Scientist: The target is phospholipase A from Thiolapillus sp.: MRFYNDFEFLGMRNVLNDIGIVHQSNGRSGSLSRSWNRVYARFVFESGNLAFAVQPWYRIRENKKNDDNPDIEDYLGNFEFQGAYRWGAHEFGLMFRNNLDFDVNRGAAQLDWSFPIHGRLRGYVQWFNGYGESLIDYNENVNSFGVGVKLTDWL

The starting nanobody, numbered sequentially, is: QVQLQESGGGLVQAGGSLRLSCAASGYDDGFYRMGWYRQAPGKEREFVAAILLSGSADYADSVKGRFTISRDNAKNTVYLQMNSLKPEDTAVYYCAATPLFDFPTLYWGQGTQVTVSS

Here is the predicted structure of the unmutated complex.
Amino acid sequence: MRFYNDFEFLGMRNVLNDIGIVHQSNGRSGSLSRSWNRVYARFVFESGNLAFAVQPWYRIRENKKNDDNPDIEDYLGNFEFQGAYRWGAHEFGLMFRNNLDFDVNRGAAQLDWSFPIHGRLRGYVQWFNGYGESLIDYNENVNSFGVGVKLTDWL
Amino acid sequence: QVQLQESGGGLVQAGGSLRLSCAASGYDDGFYRMGWYRQAPGKEREFVAAILLSGSADYADSVKGRFTISRDNAKNTVYLQMNSLKPEDTAVYYCAATPLFDFPTLYWGQGTQVTVSS
Repeated sequence: MRFYNDFEFLGMRNVLNDIGIVHQSNGRSGSLSRSWNRVYARFVFESGNLAFAVQPWYRIRENKKNDDNPDIEDYLGNFEFQGAYRWGAHEFGLMFRNNLDFDVNRGAAQLDWSFPIHGRLRGYVQWFNGYGESLIDYNENVNSFGVGVKLTDWL
Repeated sequence: QVQLQESGGGLVQAGGSLRLSCAASGYDDGFYRMGWYRQAPGKEREFVAAILLSGSADYADSVKGRFTISRDNAKNTVYLQMNSLKPEDTAVYYCAATPLFDFPTLYWGQGTQVTVSS
């Protein structure tokens, strides 16, 4: 369920709010199976060339017999932050998670940069550090770097 | 599949007005920035106007005061009200949209012809 808004707070304009239920699974069986369900809310804000969102969630737990990943919240936490910033033809992205457990702190960050090369061609770099790069490996701390080139689907 | 469908183009006399529309579909998170570019024959595509989710708008100098961009967020539709049209505004007008946080894609429509006669 999505609601559009025009509410201003501290110079930031709340422009979109979303609430729903999400099911995520990897479709694997046995010890490789991962799944979870969440009730989420998502709040989107804008200020100039900056957009960001905060998306808290509450996990709908399965019984222990069917829970493939009972500790997933210890790694992924209960919220995600996303940010995007545009500077001319350059775009920058940020994703951030943290479990807010000050005894055993776990989190993740992703940085993205997209830039024009020539004509329809755009370059793209990404850096990810932390937990939850994939659902199968939600409990693995990774450090990965990606590069790519895209052509637009049109022209 | 994201689709951008422009409408409202046509032939108009100098000094007249047209209103372009662009409906966007196929993207669940909505579009953060929507706008218009134009391309005259033999020229490169140029920026015309853009508008954010908040309604904050930006215009090329050549159209300031004559064109007004607006959007309906619930319909994922952007509008361009073009007033005081000049022959040099003759071009194919393209809708463009940037997804919210589906970094960093720019989608284009198929274009609609605007022809301004003297």

Binding effects here come from a model's assessment of the interface, so structures and outcomes alike are computed, not measured.

What does L100F/F103K do? In the binder's CDR3, Leu100 rests on the target's Val44, and Phe103 lies across the strand residues Glu91 to Gly93 and Asp112 to Ser114.

Colleague: The pair is predicted to impair binding, and the nanobody cannot be placed reliably. A larger ring at 100 might crowd the interface, or lysine's charge might be costly to bury at 103.

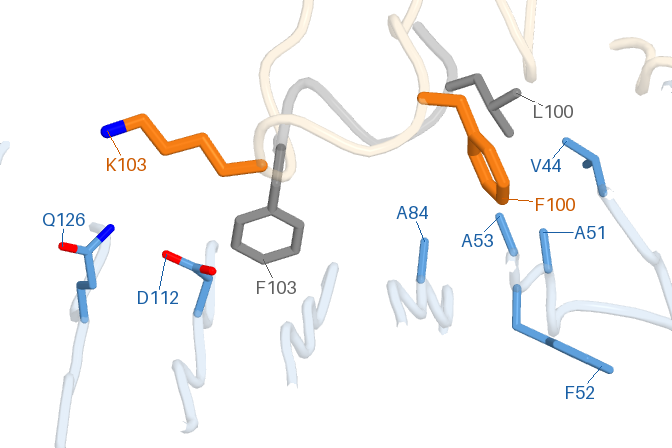
L100F/F103K near the target's Val44, Ala51 and Asp112, with old side chains gray, new ones orange and target residues blue. These views use one predicted model apiece and draw its polar contacts as dashes; the text counts only contacts that most of the models share.

Scientist: And R33D? Arg33, in CDR1, sits near the target's Arg86, positive beside positive.

Colleague: Predicted binding stays about level. Asp33 forms a salt bridge with Arg86, but the pose moves and the binder's Ser54 loses a hydrogen bond to the target's Glu46, so gains and losses may cancel. We keep the starting design.

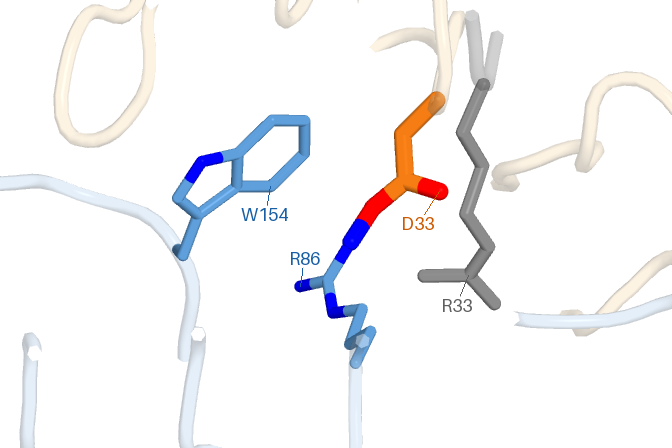
R33D with the target's Arg86 and Trp154.

Scientist: Next is F101Y/F103G. Phe101, in CDR3, covers the target's Ala51 to Ala53 and Gln82 to Ala84, while Phe103 covers the patch around Gly93.

Colleague: Together they are predicted to impair binding, leaving the pose uncertain. Glycine removes the packing side chain at 103, and tyrosine adds a polar group at 101. Either could be responsible.

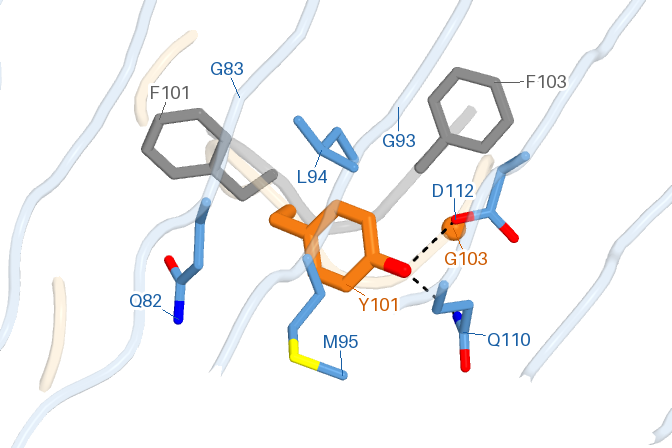
F101Y/F103G near the target's Gln82, Gly83, Gly93 and Asp112.

Scientist: What about F101Y alone, on that same patch around Ala53 and Gly83?

Colleague: It is predicted to impair binding severely, with no dependable pose. The small target residues probably let phenylalanine lie close against the strands, where an added hydroxyl may find neither room nor a partner. Why the double mutant suffers less is unclear.

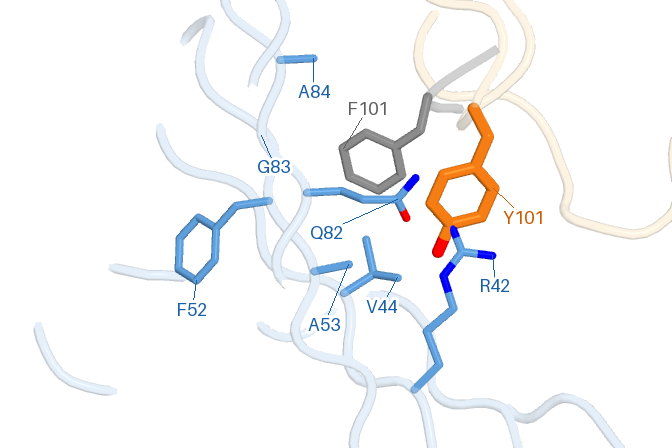
F101Y laid onto the earlier design's pose, with the target's Phe52, Ala53, Gln82 and Gly83.

Scientist: How does S54T/P104D fare? Ser54, in CDR2, hydrogen-bonds to the target's Glu46, and Pro104, in CDR3, leans on the target's Ser114 and Tyr124.

Colleague: These mutations are predicted to impair binding, and no clear arrangement emerges. Threonine's methyl could disturb the hydrogen bonds, or aspartate could be a poor substitute for a nonpolar ring against Tyr124.

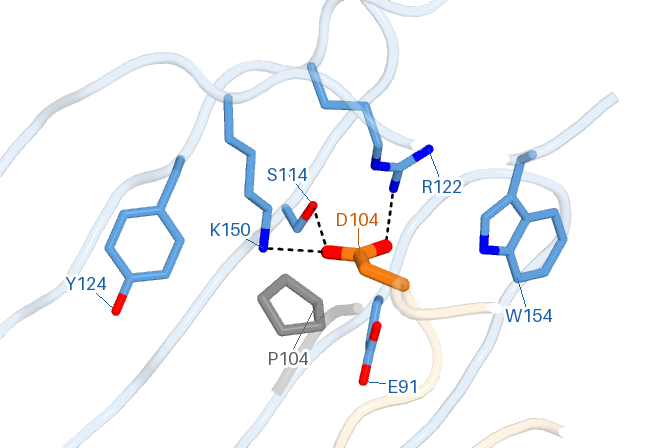
P104D near the target's Glu91, Ser114 and Tyr124.

Scientist: Suppose the ring over Ala53 and Gly83 becomes histidine, F101H?

Colleague: That leaves predicted binding roughly unchanged, and it is not carried forward. His101 only grazes the target's Gln82, but the nanobody shifts so that its Leu100 takes over Ala51 to Ala53. The neighbor seems to compensate by keeping a nonpolar side chain on the patch.

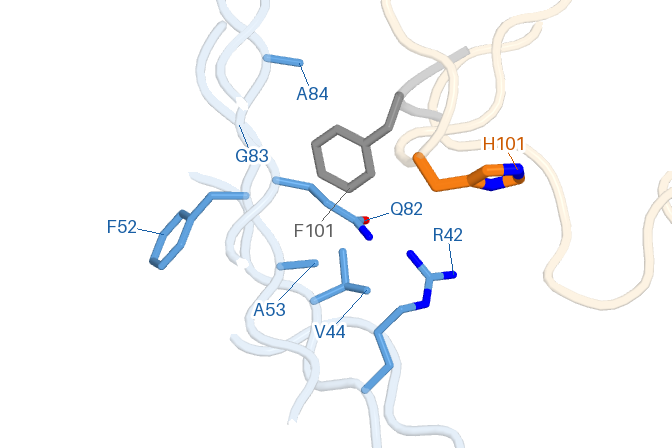
F101H with the target's Phe52, Ala53, Gln82 and Gly83.

Scientist: Would R33W help? It also removes the positive charge beside the target's Arg86.

Colleague: No, it is predicted to impair binding, and the placement becomes unreliable. Since aspartate is tolerated here, tryptophan's bulk is a likelier problem than the loss of arginine.

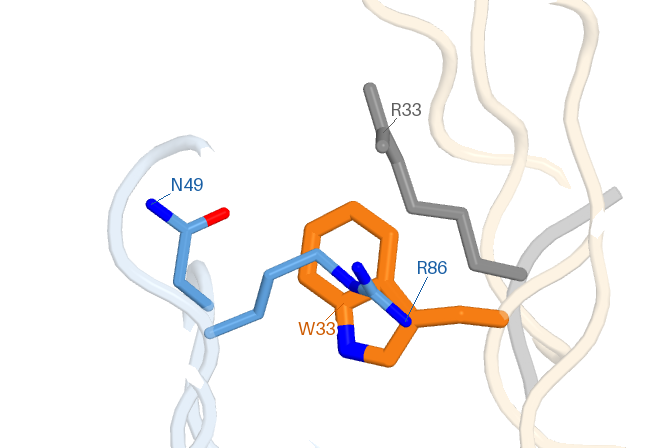
R33W near the target's Asn49 and Arg86.

Scientist: Now Y32N/L100R. Tyr32, in CDR1, sits against the target's Glu46 and Ala51, and Leu100 against Val44.

Colleague: This design is predicted to impair binding greatly and yields no trustworthy pose. It removes an aromatic ring and puts a charge where leucine meets valine, so lost nonpolar packing is plausible, though I cannot separate the two mutations.

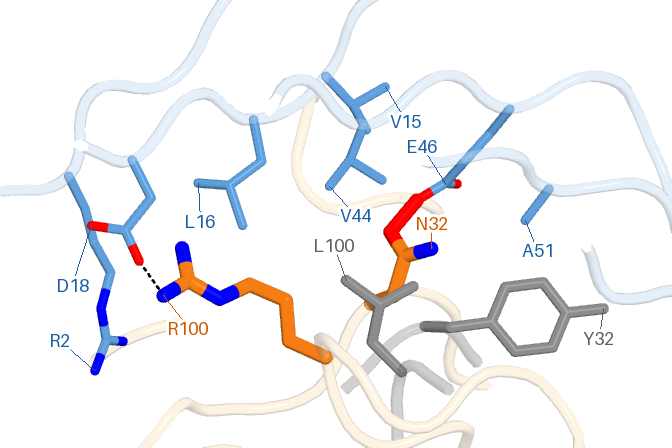
Y32N/L100R near the target's Val44, Glu46 and Ala51.

Scientist: And L52G? Leu52, in CDR2, also touches the target's Glu46.

Colleague: Predicted binding hardly moves. Gly52 has no lasting contact with the target, and the framework's Arg45 and Tyr94 leave the target's Trp154, so these contacts apparently contribute little. The starting sequence is still the best design so far.

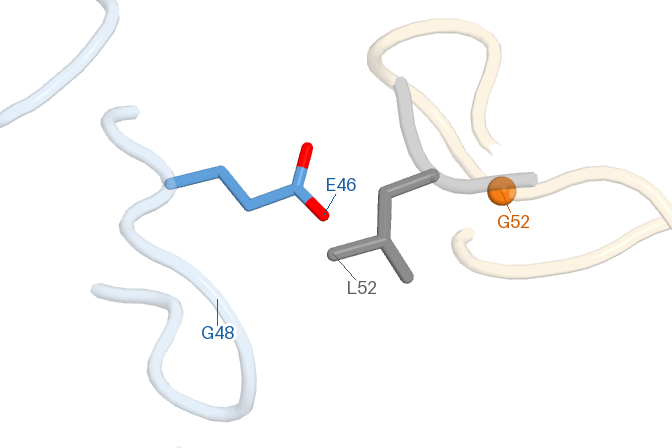
L52G with the target's Glu46 and Gly48.

Scientist: What happens with F103L, where the ring spans Glu91 to Gly93 and Asp112 to Ser114?

Colleague: It is predicted to improve binding and becomes the best design so far. Leu103 keeps the packing on Glu91 and Phe92, and its backbone hydrogen-bonds to the target's Tyr124. The binder's Leu106 and Trp108 also gain contacts with the target's Leu155 and Asp153. A smaller side chain that stays nonpolar may let CDR3 settle better.

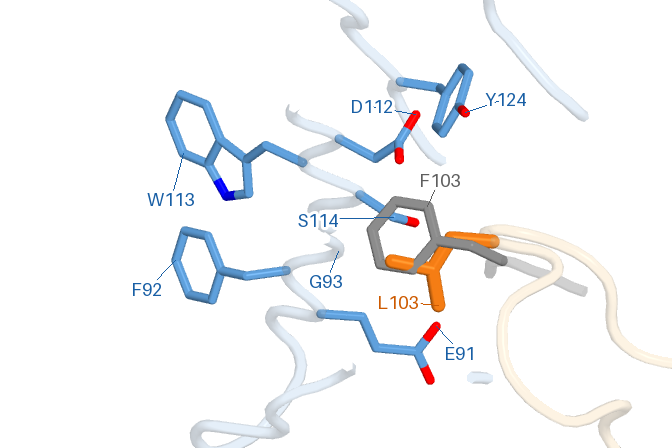
F103L with the target's Glu91, Phe92, Gly93 and Tyr124.

Scientist: Building on that, what about F101L/T105V? Phe101 still covers the Ala53 and Gly83 patch, and Thr105, in CDR3, just brushes the target's Lys150.

Colleague: The combination is predicted to impair binding sharply, and the pose is left in doubt. Leucine may cover that patch less well than a flat ring, but valine could contribute too, since its branched, nonpolar side chain removes a hydroxyl from the loop.

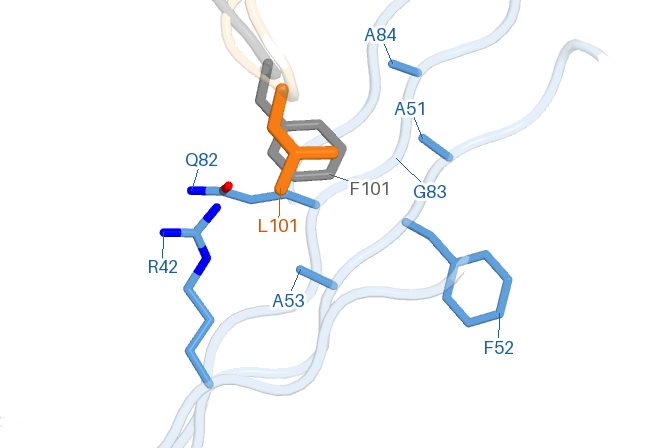
F101L near the target's Ala51, Ala53, Gly83 and Ala84.

Scientist: Then S54D/L100Y? Ser54 now hydrogen-bonds to the target's Arg13 and Glu46, and Leu100 remains on Val44.

Colleague: They are predicted to impair binding. Asp54 loses those bonds and only skims Arg13. Tyr100 reaches Glu46, Ala51 and Arg86 in a shifted pose, while the binder's Tyr32 and Leu52 come off Glu46. Aspartate may be repelled by that glutamate, or the new tyrosine may displace its neighbors.

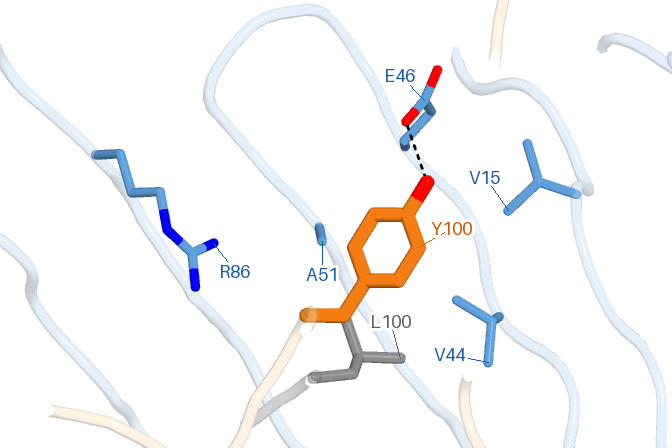
L100Y with the target's Val44, Glu46, Ala51 and Arg86.

Scientist: How about R33E/S54Y, changing both the arginine near Arg86 and the serine bonded to Arg13 and Glu46?

Colleague: That is predicted to impair binding by a wide margin. Glu33 forms no stable salt bridge with Arg86. Tyr54 lies against Arg13 and Glu46 without serine's hydrogen bonds, and the binder's Leu53 leaves the target's Leu16. A bulky ring may disrupt CDR2's fit, although its share of the effect is unknown.

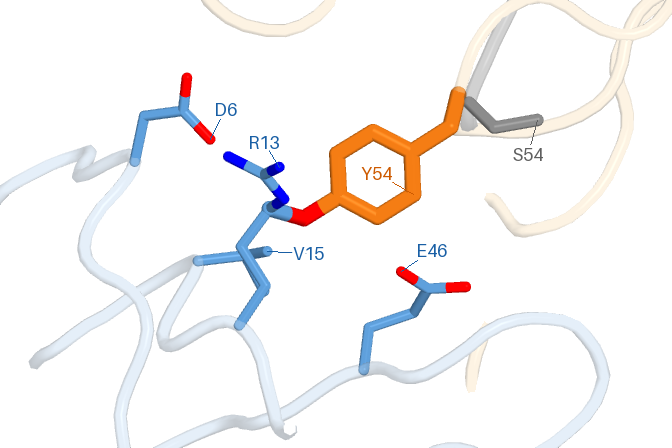
S54Y with the target's Arg13 and Glu46, the old binder laid onto the new pose.

Scientist: Next, T98R/L106V, both in CDR3. Thr98 has no consistent target contact, and Leu106 rests on the target's Trp154 and Leu155.

Colleague: This pair is predicted to improve binding, making it the best design so far. Arg98 forms a salt bridge with the target's Glu91 and lies along Trp154 and Leu155, despite the nearby Arg86. Val106 touches that end of the target only lightly, and Leu103 gains Gly93 and Asp112. Arginine's reach is an appealing explanation, but valine may be making room for it.

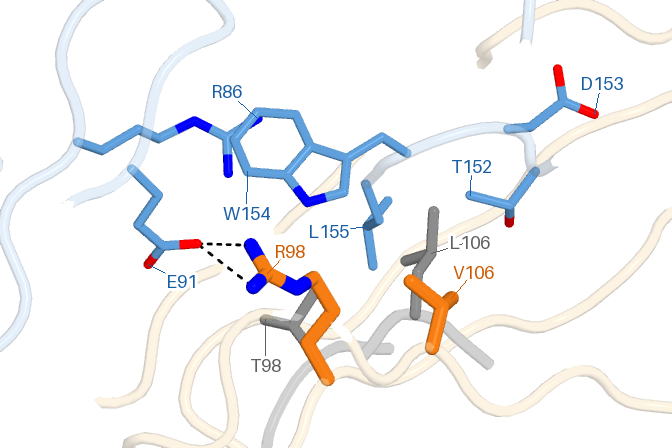
T98R/L106V with the target's Arg86, Glu91, Trp154 and Leu155.

Scientist: With those kept, what does D29N do? Asp29, in CDR1, has a salt bridge with the target's Arg42.

Colleague: It makes little difference to predicted binding and is set aside. Asn29 loses the bridge and has just a glancing contact with the target's Arg2. The charge pair may be worth little, as is common when water competes for both partners.

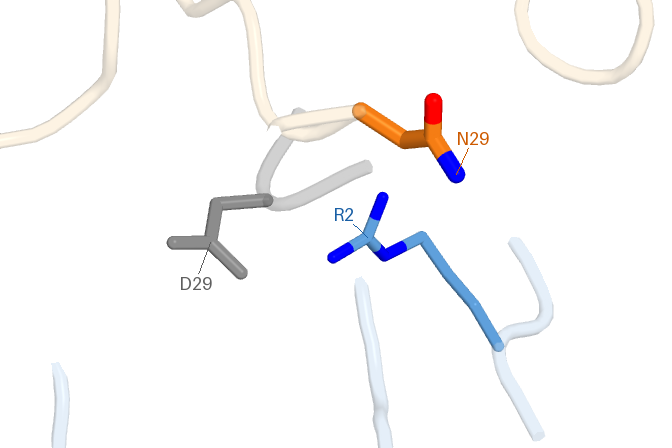
D29N with the target's Arg2, the old binder laid onto the new pose.

Scientist: And R33W/T105D? Arg33 now lies against the target's Arg86 and Leu155 and hydrogen-bonds to the Leu155 backbone. Thr105 is still at the fringe of Lys150.

Colleague: The design is predicted to impair binding heavily. Asp105 gains a salt bridge with Lys150, but Trp33 holds no contact, and the pose shifts, pulling the binder's Tyr37, Phe47 and Ala50 off the target's Asp153 and Leu155. Tryptophan is the likelier cause, given its earlier result alone.

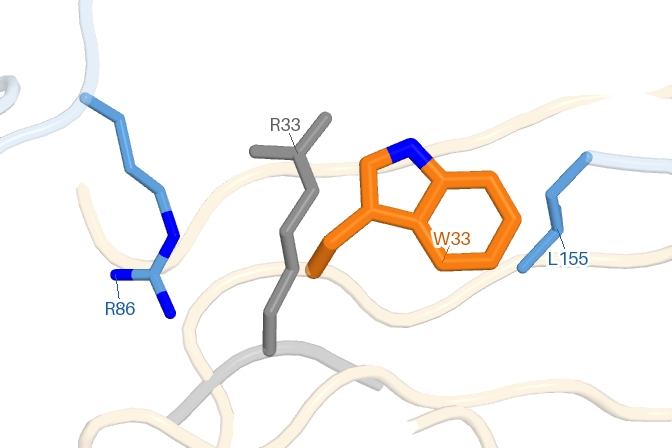
R33W with the target's Arg86 and Leu155.

Scientist: What about A97M/P104D? Ala97, at the base of CDR3, lightly touches the target's Leu155. Pro104 sits on Tyr124, with a backbone hydrogen bond to Lys150.

Colleague: These are predicted to impair binding. Met97 makes no persistent contact. Asp104 gains a salt bridge with the target's Arg122 and a hydrogen bond to Ser114, but gives up Tyr124 and Lys150 and approaches the negative Glu91. That may be a poor trade, though methionine's bulk could also matter.

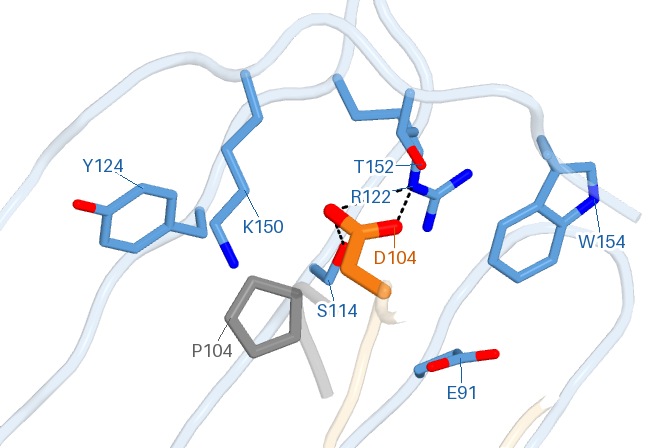
P104D with the target's Glu91, Ser114, Arg122 and Tyr124.

Scientist: And G30P/P104L? Gly30, in CDR1, only just reaches the target's Arg2, and Pro104 has those same Tyr124 and Lys150 contacts.

Colleague: Together they are predicted to improve binding, and both are kept. Pro30 nestles against the target's Arg2, Tyr4 and Leu16, while Leu104 preserves the Tyr124 packing and the backbone bond to Lys150. Proline adds nonpolar surface and may stiffen CDR1, but neither mutation appears alone, so the credit stays shared.

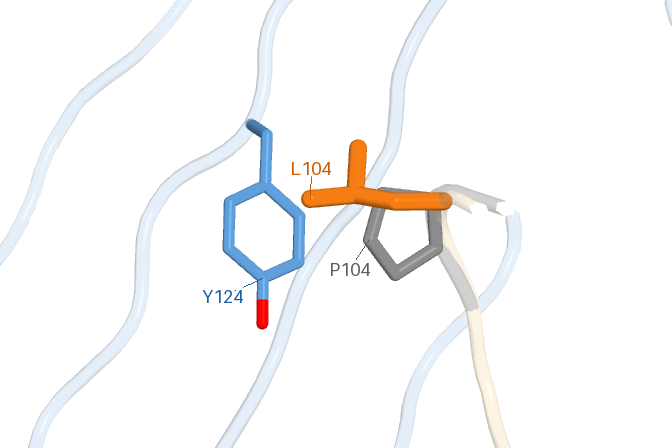
P104L with the target's Tyr124.

Scientist: Which design is best overall?

Colleague: That last one, G30P/T98R/F103L/P104L/L106V. It is predicted to improve binding greatly over the start, and its modelled interface is confident. Its sequence is: QVQLQESGGGLVQAGGSLRLSCAASGYDDPFYRMGWYRQAPGKEREFVAAILLSGSADYADSVKGRFTISRDNAKNTVYLQMNSLKPEDTAVYYCAARPLFDLLTVYWGQGTQVTVSS

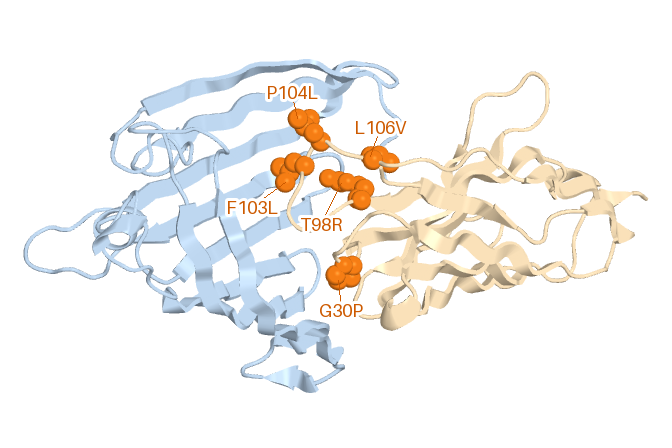
The whole final complex, with the target pale blue, the binder pale orange and the side chains that differ from the start as orange spheres.

Scientist: So what does this target want from a binder?

Colleague: The predictions favor nonpolar CDR3 side chains fitted to its strands: phenylalanine at 101 over Ala53 and Gly83, leucine at 100 on Val44, and leucine at 103 by Glu91 and Phe92. In paired mutations, they also favor Arg98 reaching the target's Glu91 alongside Val106, and Pro30 against Tyr4 and Leu16 alongside Leu104 on Tyr124. The binder's Tyr32 and small, hydrogen-bonding Ser54 look worth keeping around Glu46, whereas Leu52 and the charge on Asp29 seem dispensable.

They disfavor tyrosine at 101 and tryptophan at 33. Less certainly, because other mutations come along, they disfavor bulkier residues at 54 or 100 and charges at 100, 103 or 104. A new salt bridge is no guarantee of better predicted binding when the surrounding packing is lost.